# A nanobody against an Actinomycetota formate dehydrogenase

A phenylalanine at the end of a helix, followed directly by a tryptophan, marked the site on this target, a formate dehydrogenase sequence from Actinomycetota that may represent a single domain. The binder was a nanobody. Every structure and every verdict on binding here came from computational prediction, not from measurement.

Target sequence: MITERLVAMANQIALGVPDRRHVSEQVAVHLRSFWAPSMIDELAAYAPAHEGELQPEVLAALAVLRPQEVSHG

Starting nanobody: EVQLVESGGGLVQPGGSLRLSCAASGFTFSDYVMSWVRQAPGKGLEWVATIYDDGDFIDYVDSVKGRFTISRDNAKKSLYLQMNSLRAEDTAVYYCAKVAPSSRLGFYRGQGTLVTVSS

A model of the two together, with the target as the first chain:
Amino acid sequence: MITERLVAMANQIALGVPDRRHVSEQVAVHLRSFWAPSMIDELAAYAPAHEGELQPEVLAALAVLRPQEVSHG
Amino acid sequence: EVQLVESGGGLVQPGGSLRLSCAASGFTFSDYVMSWVRQAPGKGLEWVATIYDDGDFIDYVDSVKGRFTISRDNAKKSLYLQMNSLRAEDTAVYYCAKVAPSSRLGFYRGQGTLVTVSS
Repeated sequence: MITERLVAMANQIALGVPDRRHVSEQVAVHLRSFWAPSMIDELAAYAPAHEGELQPEVLAALAVLRPQEVSHG
Repeated sequence: EVQLVESGGGLVQPGGSLRLSCAASGFTFSDYVMSWVRQAPGKGLEWVATIYDDGDFIDYVDSVKGRFTISRDNAKKSLYLQMNSLRAEDTAVYYCAKVAPSSRLGFYRGQGTLVTVSS
């Protein structure tokens, strides 16, 4: 699974949302509905060190979808 | 015009099998990641399975692993879901969905096909 492809897919989803008032919400709905959880997990793990590569609305959506990356302690 | 048409649903007893098909037209099917999602009566959408455009990634929701198999035939522009060992909780309308990026964003799914698992 290629992380660059996931980044490109997520950014394109955000840029394509017609209702610009609800972009992050629509991105979150799309990912939750249609992406495998492992794809979301991979993108969410990648994003903290690479925020400049992702649309702000994608970062916001990931924060909603994966608010707790709880490591066993 | 982009179209996704699901078929193969029906009434089946627990433990039974069904094979769902999705016929795609109006877009280059081989360029897109595809998913099956389902909606049980009165519930929200649940992701079921995803297959990448070249088949190099496949994943399933835990509840169907070992029972369901997603596949695709890019030459026939078709997506499939083989469902074995069906259970009552698999009852839902099943949708195929286009999820890969393109020059235009598409949140496309078909009208769905109903699967009812009941004794």

Numbering is sequential along each chain and follows no antibody scheme. The phenylalanine, target Phe34, lay against binder Val37, Trp47 and Ala97, and its backbone formed a hydrogen bond with binder Ser35. Each design was built on and compared with the best one so far, called the parent sequence.

## 1. Aspartate 59 to histidine

Binder Asp59, in the CDR2 region, formed a hydrogen bond with target Ser38. With histidine in its place, predicted affinity fell. The complex could not be modelled reliably, so loss of that bond was only a plausible cause.

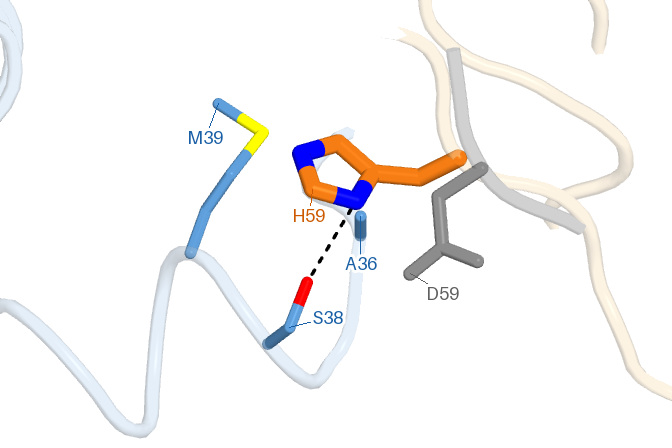
Aspartate 59 to histidine, with the old side chain in gray, the new one in orange, and target Ala36, Ser38 and Met39 in blue. These views use one predicted model apiece and draw its polar contacts as dashes; the discussion ignores those that don't recur across predictions.

## 2. Threonine 50 to phenylalanine, aspartate 59 to valine

Binder Thr50, also in CDR2, grazed target Phe34, Trp35, Ala36 and Met39, while Asp59 bonded to target Ser38. Replacing both brought a large predicted loss. No dependable binding geometry emerged, and the possible effects of added bulk and a missing hydrogen bond could not be separated.

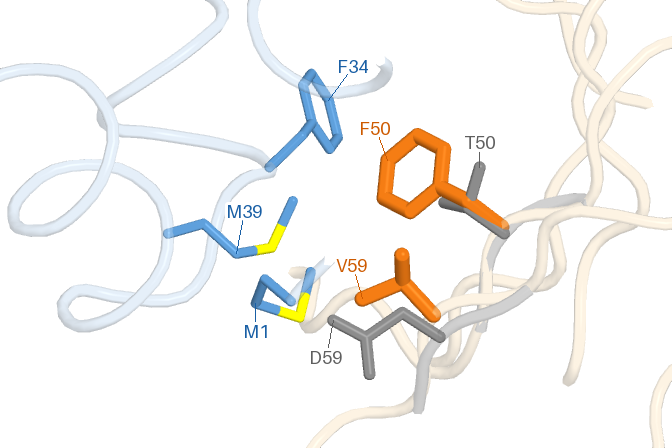
Threonine 50 to phenylalanine and aspartate 59 to valine near target Met1, Phe34 and Met39, with the old binder overlaid on the new pose.

## 3. Threonine 50 to aspartate

This substitution put a charge where binder Thr50 lightly met target Phe34 and its neighbours. Predicted binding was much weaker. The nanobody's placement was uncertain, but a carboxylate would probably be costly to strip of water in such nonpolar surroundings.

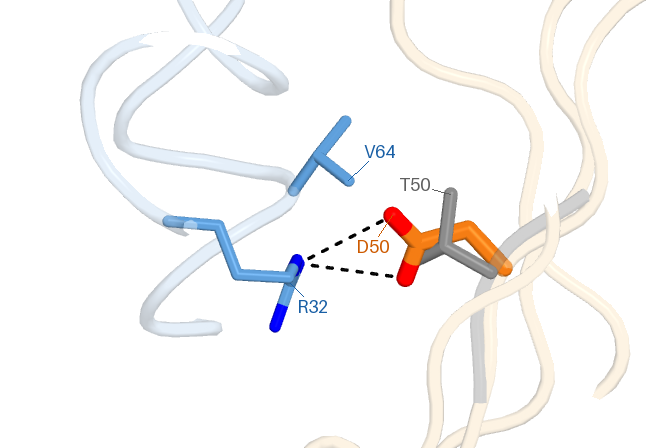
Threonine 50 to aspartate with target Arg32 and Val64, the old binder overlaid on the new pose.

## 4. Tyrosine 32 to aspartate, tyrosine 52 to phenylalanine

Binder Tyr32 in CDR1 had no lasting contact with the target, whereas Tyr52 in CDR2 rested on target Met39. Predicted affinity rose sharply, and this design became the parent sequence.

Binder Asp32 remained unengaged, but Phe52 reached target Ile2 and Arg5 as well as Met39, and binder Phe57 also met target Ile2. Removing the hydroxyl may have let the ring settle among more neighbours, although neither substitution was tested alone.

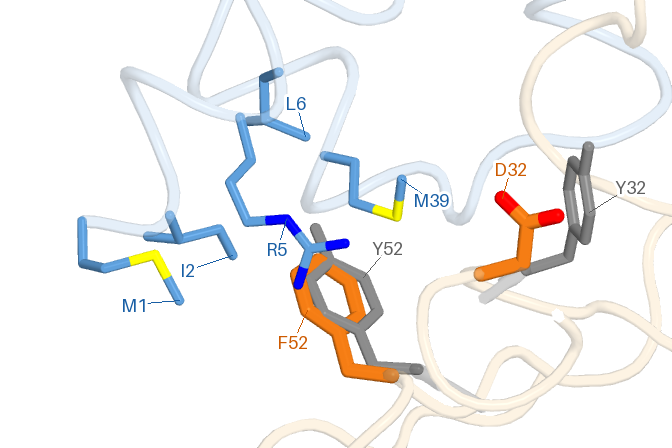
Tyrosine 52 to phenylalanine and tyrosine 32 to aspartate, with target Met1, Ile2, Arg5, Leu6 and Met39.

## 5. Threonine 50 to tryptophan

Binder Thr50 now brushed target Phe34, Ala36 and Met39. The tryptophan design was expected to be a far weaker binder. The indole lay against target Leu6, Met9 and Met39, but binder Ser35 lost its bond to target Phe34, and binder Phe52 and Ala100 parted from target Met39 and Met9, respectively. The large ring apparently made room by displacing established contacts.

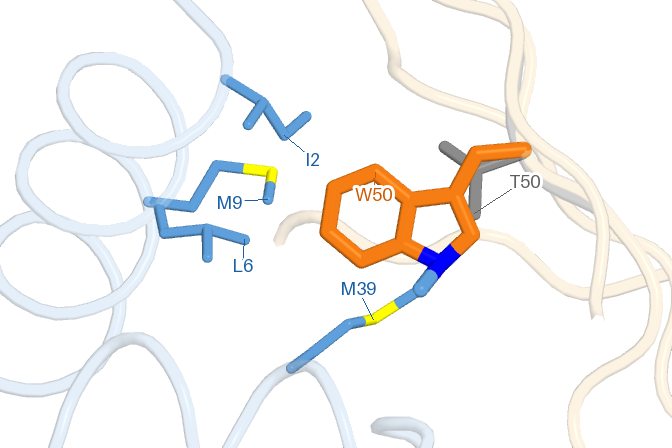
Threonine 50 to tryptophan near target Ile2, Leu6, Met9 and Met39, with the old binder overlaid on the new pose.

## 6. Phenylalanine 52 to tryptophan

Binder Phe52 touched target Ile2, Arg5 and Met39. Predicted affinity increased with tryptophan, which was carried forward. The new ring contacted target Met1, Arg5 and Leu6, suggesting that a broader aromatic face suited the start of the target's first helix.

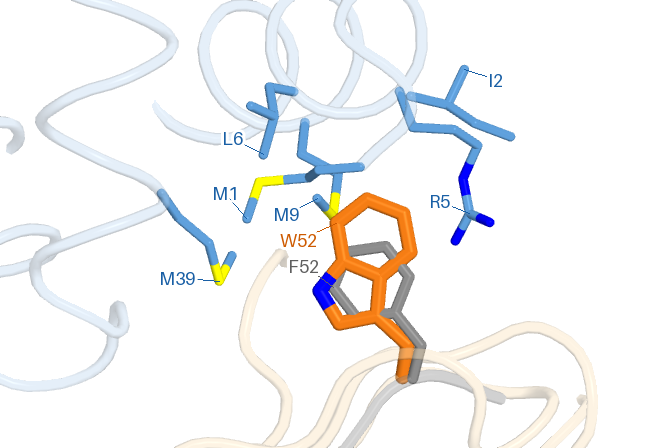
Phenylalanine 52 to tryptophan, with target Met1, Ile2, Arg5, Leu6, Met9 and Met39.

## 7. Tryptophan 52 to phenylalanine, valine 99 to glutamate

Binder Trp52 covered the target's first helix. In CDR3, Val99 leaned on target Trp35 and made backbone hydrogen bonds with target His30 and Trp35. Predicted affinity fell steeply when both were replaced.

Binder Phe52 resumed its earlier contacts. Glu99 hydrogen-bonded to the same two target residues but leaned on His30 instead, while binder Ser35 lost its bond to target Phe34 and binder Leu45 left target Ser33. Undoing the previous gain probably compounded the cost of a charge beside aromatic rings.

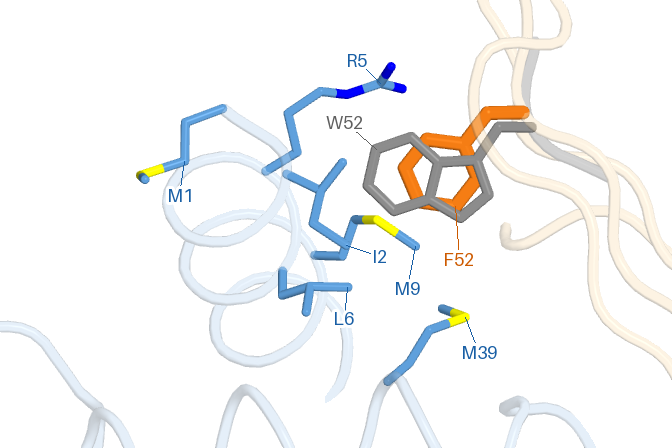
Tryptophan 52 to phenylalanine, with target Met1, Ile2, Arg5, Leu6, Met9 and Met39.

## 8. Aspartate 53 to leucine

Binder Asp53 in CDR2 formed a salt bridge with target Arg5. Leucine produced a large predicted loss. It scarcely reached the arginine, and binder Leu45 lost touch with target Ser33. The missing charge pair was the likely cause.

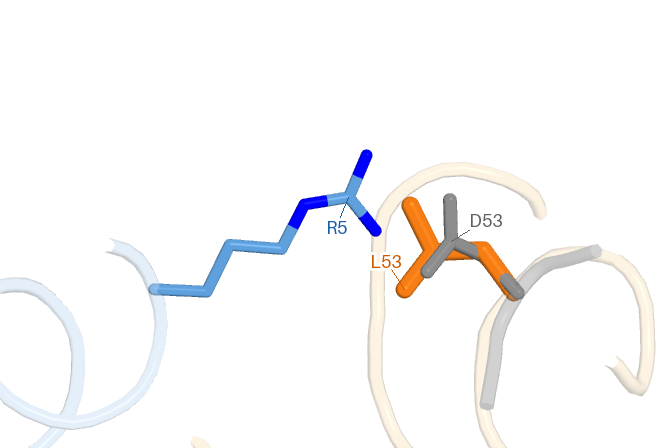
Aspartate 53 to leucine beside target Arg5.

## 9. Lysine 98 to isoleucine

Binder Lys98 in CDR3 made only glancing contact with target His30. Predicted binding was stronger with isoleucine, and the substitution joined the parent sequence.

Ile98 was just as peripheral, but other contacts shifted. Binder Trp52 gained target Met9, binder Ala100 gained a backbone hydrogen bond with target Gln12, and binder Pro101 exchanged target Gln12 for His30. The benefit seemed indirect, perhaps because a branched side chain favored a better-fitting loop shape.

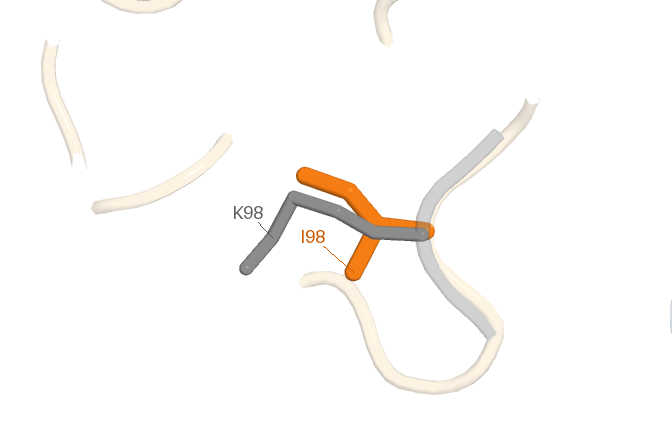
Lysine 98 to isoleucine, with no target residue near enough to be drawn.

## 10. Alanine 100 to leucine, leucine 105 to serine

In CDR3, binder Ala100 touched target Met9 and bonded through the backbone with target Gln12, which binder Leu105 only skimmed. Predicted affinity decreased greatly.

Leu100 kept the methionine contact without the hydrogen bond, and Ser105 found no stable partner. Binder Val99 also lost its backbone bond with target Trp35. Bulk at position 100 may have displaced the loop, though the serine could have contributed.

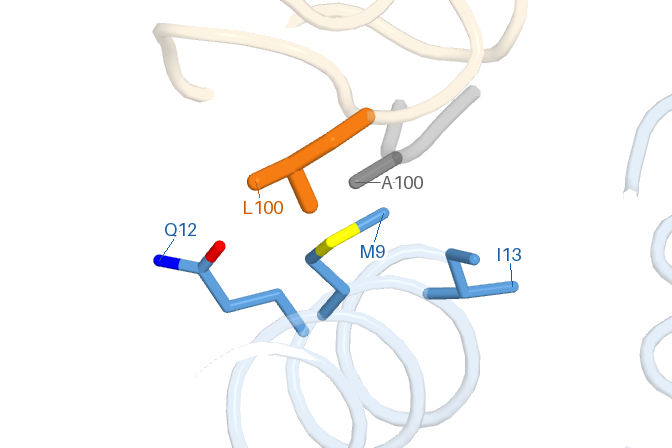
Alanine 100 to leucine, with target Met9, Gln12 and Ile13.

## 11. Alanine 100 to tyrosine

Here binder Ala100, seated against target Met9 and Gln12, was changed alone. The result was a large predicted loss. Tyrosine contacted both residues and hydrogen-bonded to the glutamine, yet the backbone bonds from binder positions 99 and 100 to target Trp35 and Gln12 disappeared, and binder Trp52 left target Met9. A small side chain probably allowed the loop a closer approach.

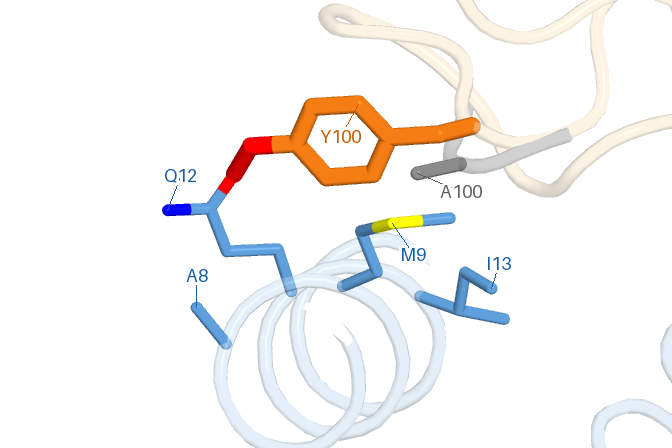
Alanine 100 to tyrosine, with target Ala8, Met9, Gln12 and Ile13.

## 12. Aspartate 53 to leucine

The substitution of design 8 recurred in the parent sequence carrying Ile98, where binder Asp53 still paired with target Arg5. Predicted affinity fell, though less severely than before. This time leucine lay against the arginine, but nonpolar contact apparently could not replace the salt bridge.

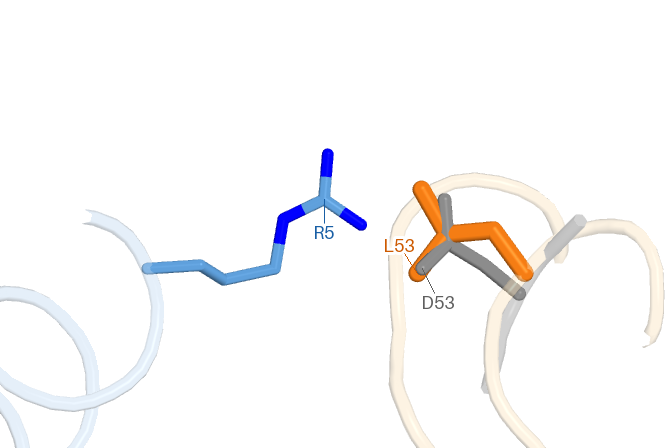
Aspartate 53 to leucine next to target Arg5.

## 13. Alanine 97 to tryptophan

Binder Ala97, at the base of CDR3, was among the residues surrounding target Phe34. With tryptophan there, predicted binding was far weaker. The indole still touched the phenylalanine, but binder Leu45 and Pro101 separated from target Ser33 and Ile13, respectively. Although other CDR3 contacts formed, the ring probably crowded the space that received target Phe34.

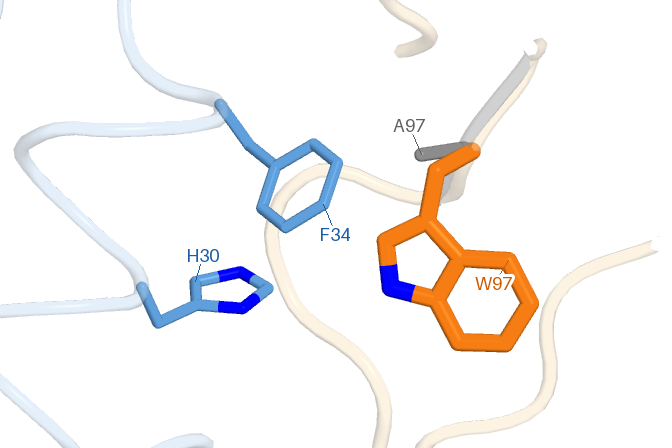
Alanine 97 to tryptophan, with target His30 and Phe34.

## 14. Threonine 50 to leucine, proline 101 to leucine

Binder Thr50 bordered target Phe34, Trp35, Ala36 and Met39, and binder Pro101 rested on target Ile13 and His30. Predicted affinity dropped sharply with the two leucines.

Leu50 pressed against target Trp35 and Met39, while Leu101 moved to target Gln12, which lost its backbone bond with binder Ala100 and its contact with binder Ser102. Crowding at position 50, loss of proline's rigidity, or both could have been responsible.

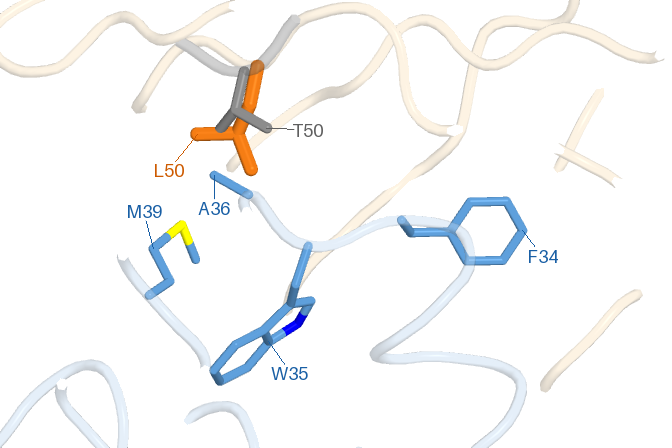
Threonine 50 to leucine, with target Phe34, Trp35, Ala36 and Met39.

## 15. Tryptophan 52 to methionine, valine 99 to aspartate

Binder Trp52 now spanned target Ile2, Arg5, Leu6 and Met9, and binder Val99 engaged target His30 and Trp35. This design was expected to be a much weaker binder.

Met52 retained only target Ile2 and Arg5. Asp99 gave up the valine's contacts for target Met9, and binder Ser35 and Ala100 lost their hydrogen bonds. Both reduced coverage and a misplaced charge were plausible causes.

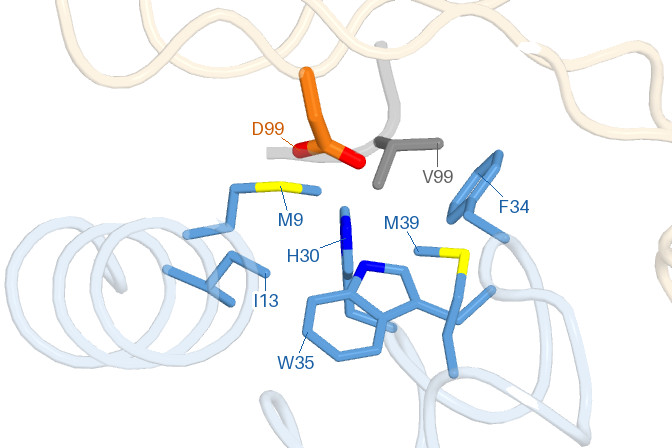
Valine 99 to aspartate, with target Met9, Ile13, His30, Phe34, Trp35 and Met39.

## 16. Threonine 50 to isoleucine

Isoleucine preserved the branching of binder Thr50, which lay just within reach of target Phe34, Trp35, Ala36 and Met39. Predicted affinity decreased steeply. Ile50 settled on target Met39, and binder Ala100 replaced Pro101 against target Ile13. These shifts did not clearly explain so large an effect, but the variants at position 50 together suggested a need for a small, neutral, perhaps polar side chain.

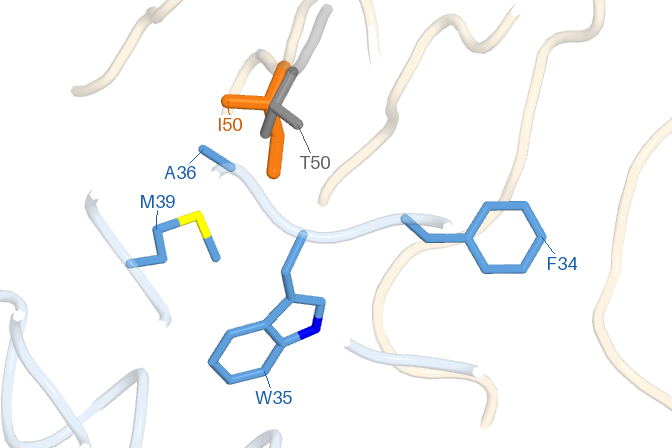
Threonine 50 to isoleucine, with target Phe34, Trp35, Ala36 and Met39.

## 17. Alanine 100 to valine, arginine 104 to serine

Binder Ala100 adjoined target Met9 and Gln12, whereas binder Arg104 had no persistent partner on the target. A large predicted loss followed their replacement.

Val100 touched target Met9, Gln12 and Ile13, and Ser104 grazed target Pro18, but the backbone bonds with target Gln12 and Trp35 were gone. This matched the other enlargements of Ala100, although a contribution from the serine could not be excluded.

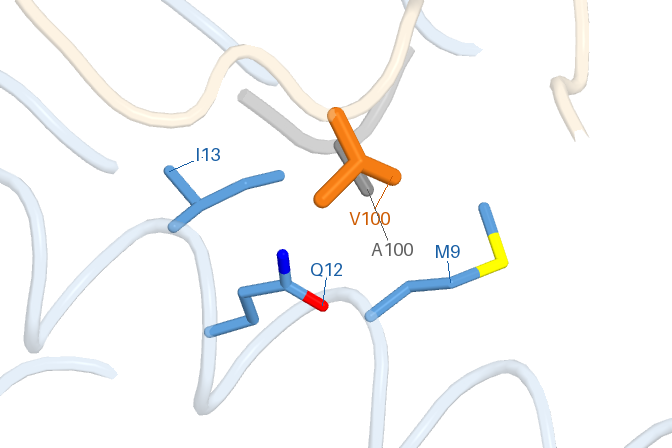
Alanine 100 to valine, with target Met9, Gln12 and Ile13.

## 18. Valine 99 to glutamate

Binder Val99, the partner of target His30 and Trp35, was now replaced on its own. Predicted binding was weaker. Glutamate bonded to target His30 and touched target Met9 but no longer engaged the tryptophan. As in both earlier designs with an acid here, binder Ser35 lost its bond to target Phe34, suggesting that the charge disturbed the fit around the aromatic pair.

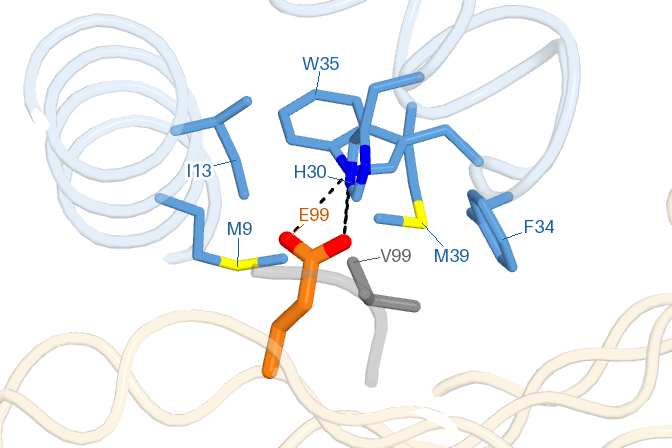
Valine 99 to glutamate, with target Met9, Ile13, His30, Phe34, Trp35 and Met39.

## 19. Aspartate 53 to glutamine

A neutral amide replaced the binder carboxylate that paired with target Arg5. Predicted affinity decreased. Gln53 hydrogen-bonded to the arginine, and binder Asp56 took over the salt bridge, while several contacts shifted elsewhere. Together with the leucine designs, this implied that the negative charge was most useful at position 53 itself.

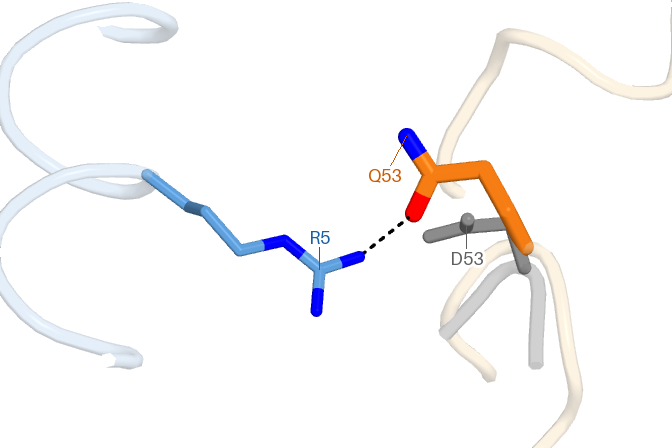
Aspartate 53 to glutamine beside target Arg5.

## What the target wants from a binder

Design 9 was the best overall, with a confidently modelled interface and much stronger predicted binding than the start. It carried tyrosine 32 to aspartate, tyrosine 52 to tryptophan and lysine 98 to isoleucine.

Final nanobody: EVQLVESGGGLVQPGGSLRLSCAASGFTFSDDVMSWVRQAPGKGLEWVATIWDDGDFIDYVDSVKGRFTISRDNAKKSLYLQMNSLRAEDTAVYYCAIVAPSSRLGFYRGQGTLVTVSS

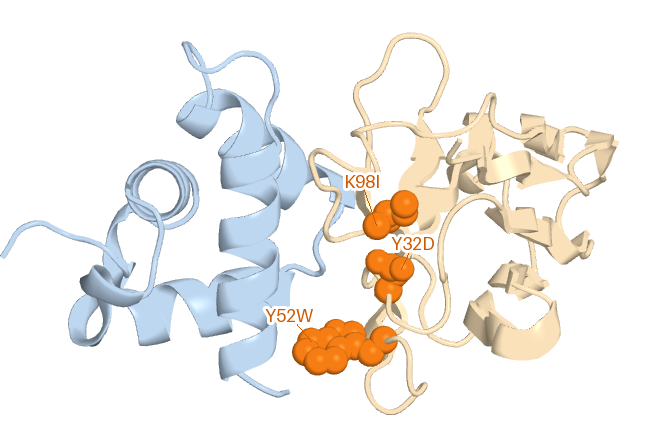
The final complex, with the target in pale blue, the binder in pale orange, and side chains that differ from the start as orange spheres.

The predictions favored a binder that enclosed target Phe34 with Val37, Trp47 and a small Ala97, and held its backbone through Ser35. In CDR2 they favored a broad aromatic ring at position 52 against target Ile2, Arg5, Leu6 and Met9, an aspartate at 53 for target Arg5, and threonine at 50. With less structural certainty, they also favored aspartate at 59 for target Ser38.

In CDR3, the preferred arrangement combined nonpolar Val99 and small Ala100, whose backbone hydrogen bonds involved target His30, Trp35 and Gln12, with Ile98 apparently helping indirectly. Binder Pro101 and Phe107 covered target Ile13 and its surroundings, though neither was varied alone.

The predictions argued against added bulk at binder positions 50, 97 and 100, acidic side chains at 50 and 99, and removal of the charge at 53. Larger side chains often found new contacts yet lowered predicted affinity, probably because they unsettled the packing and hydrogen bonds already in place.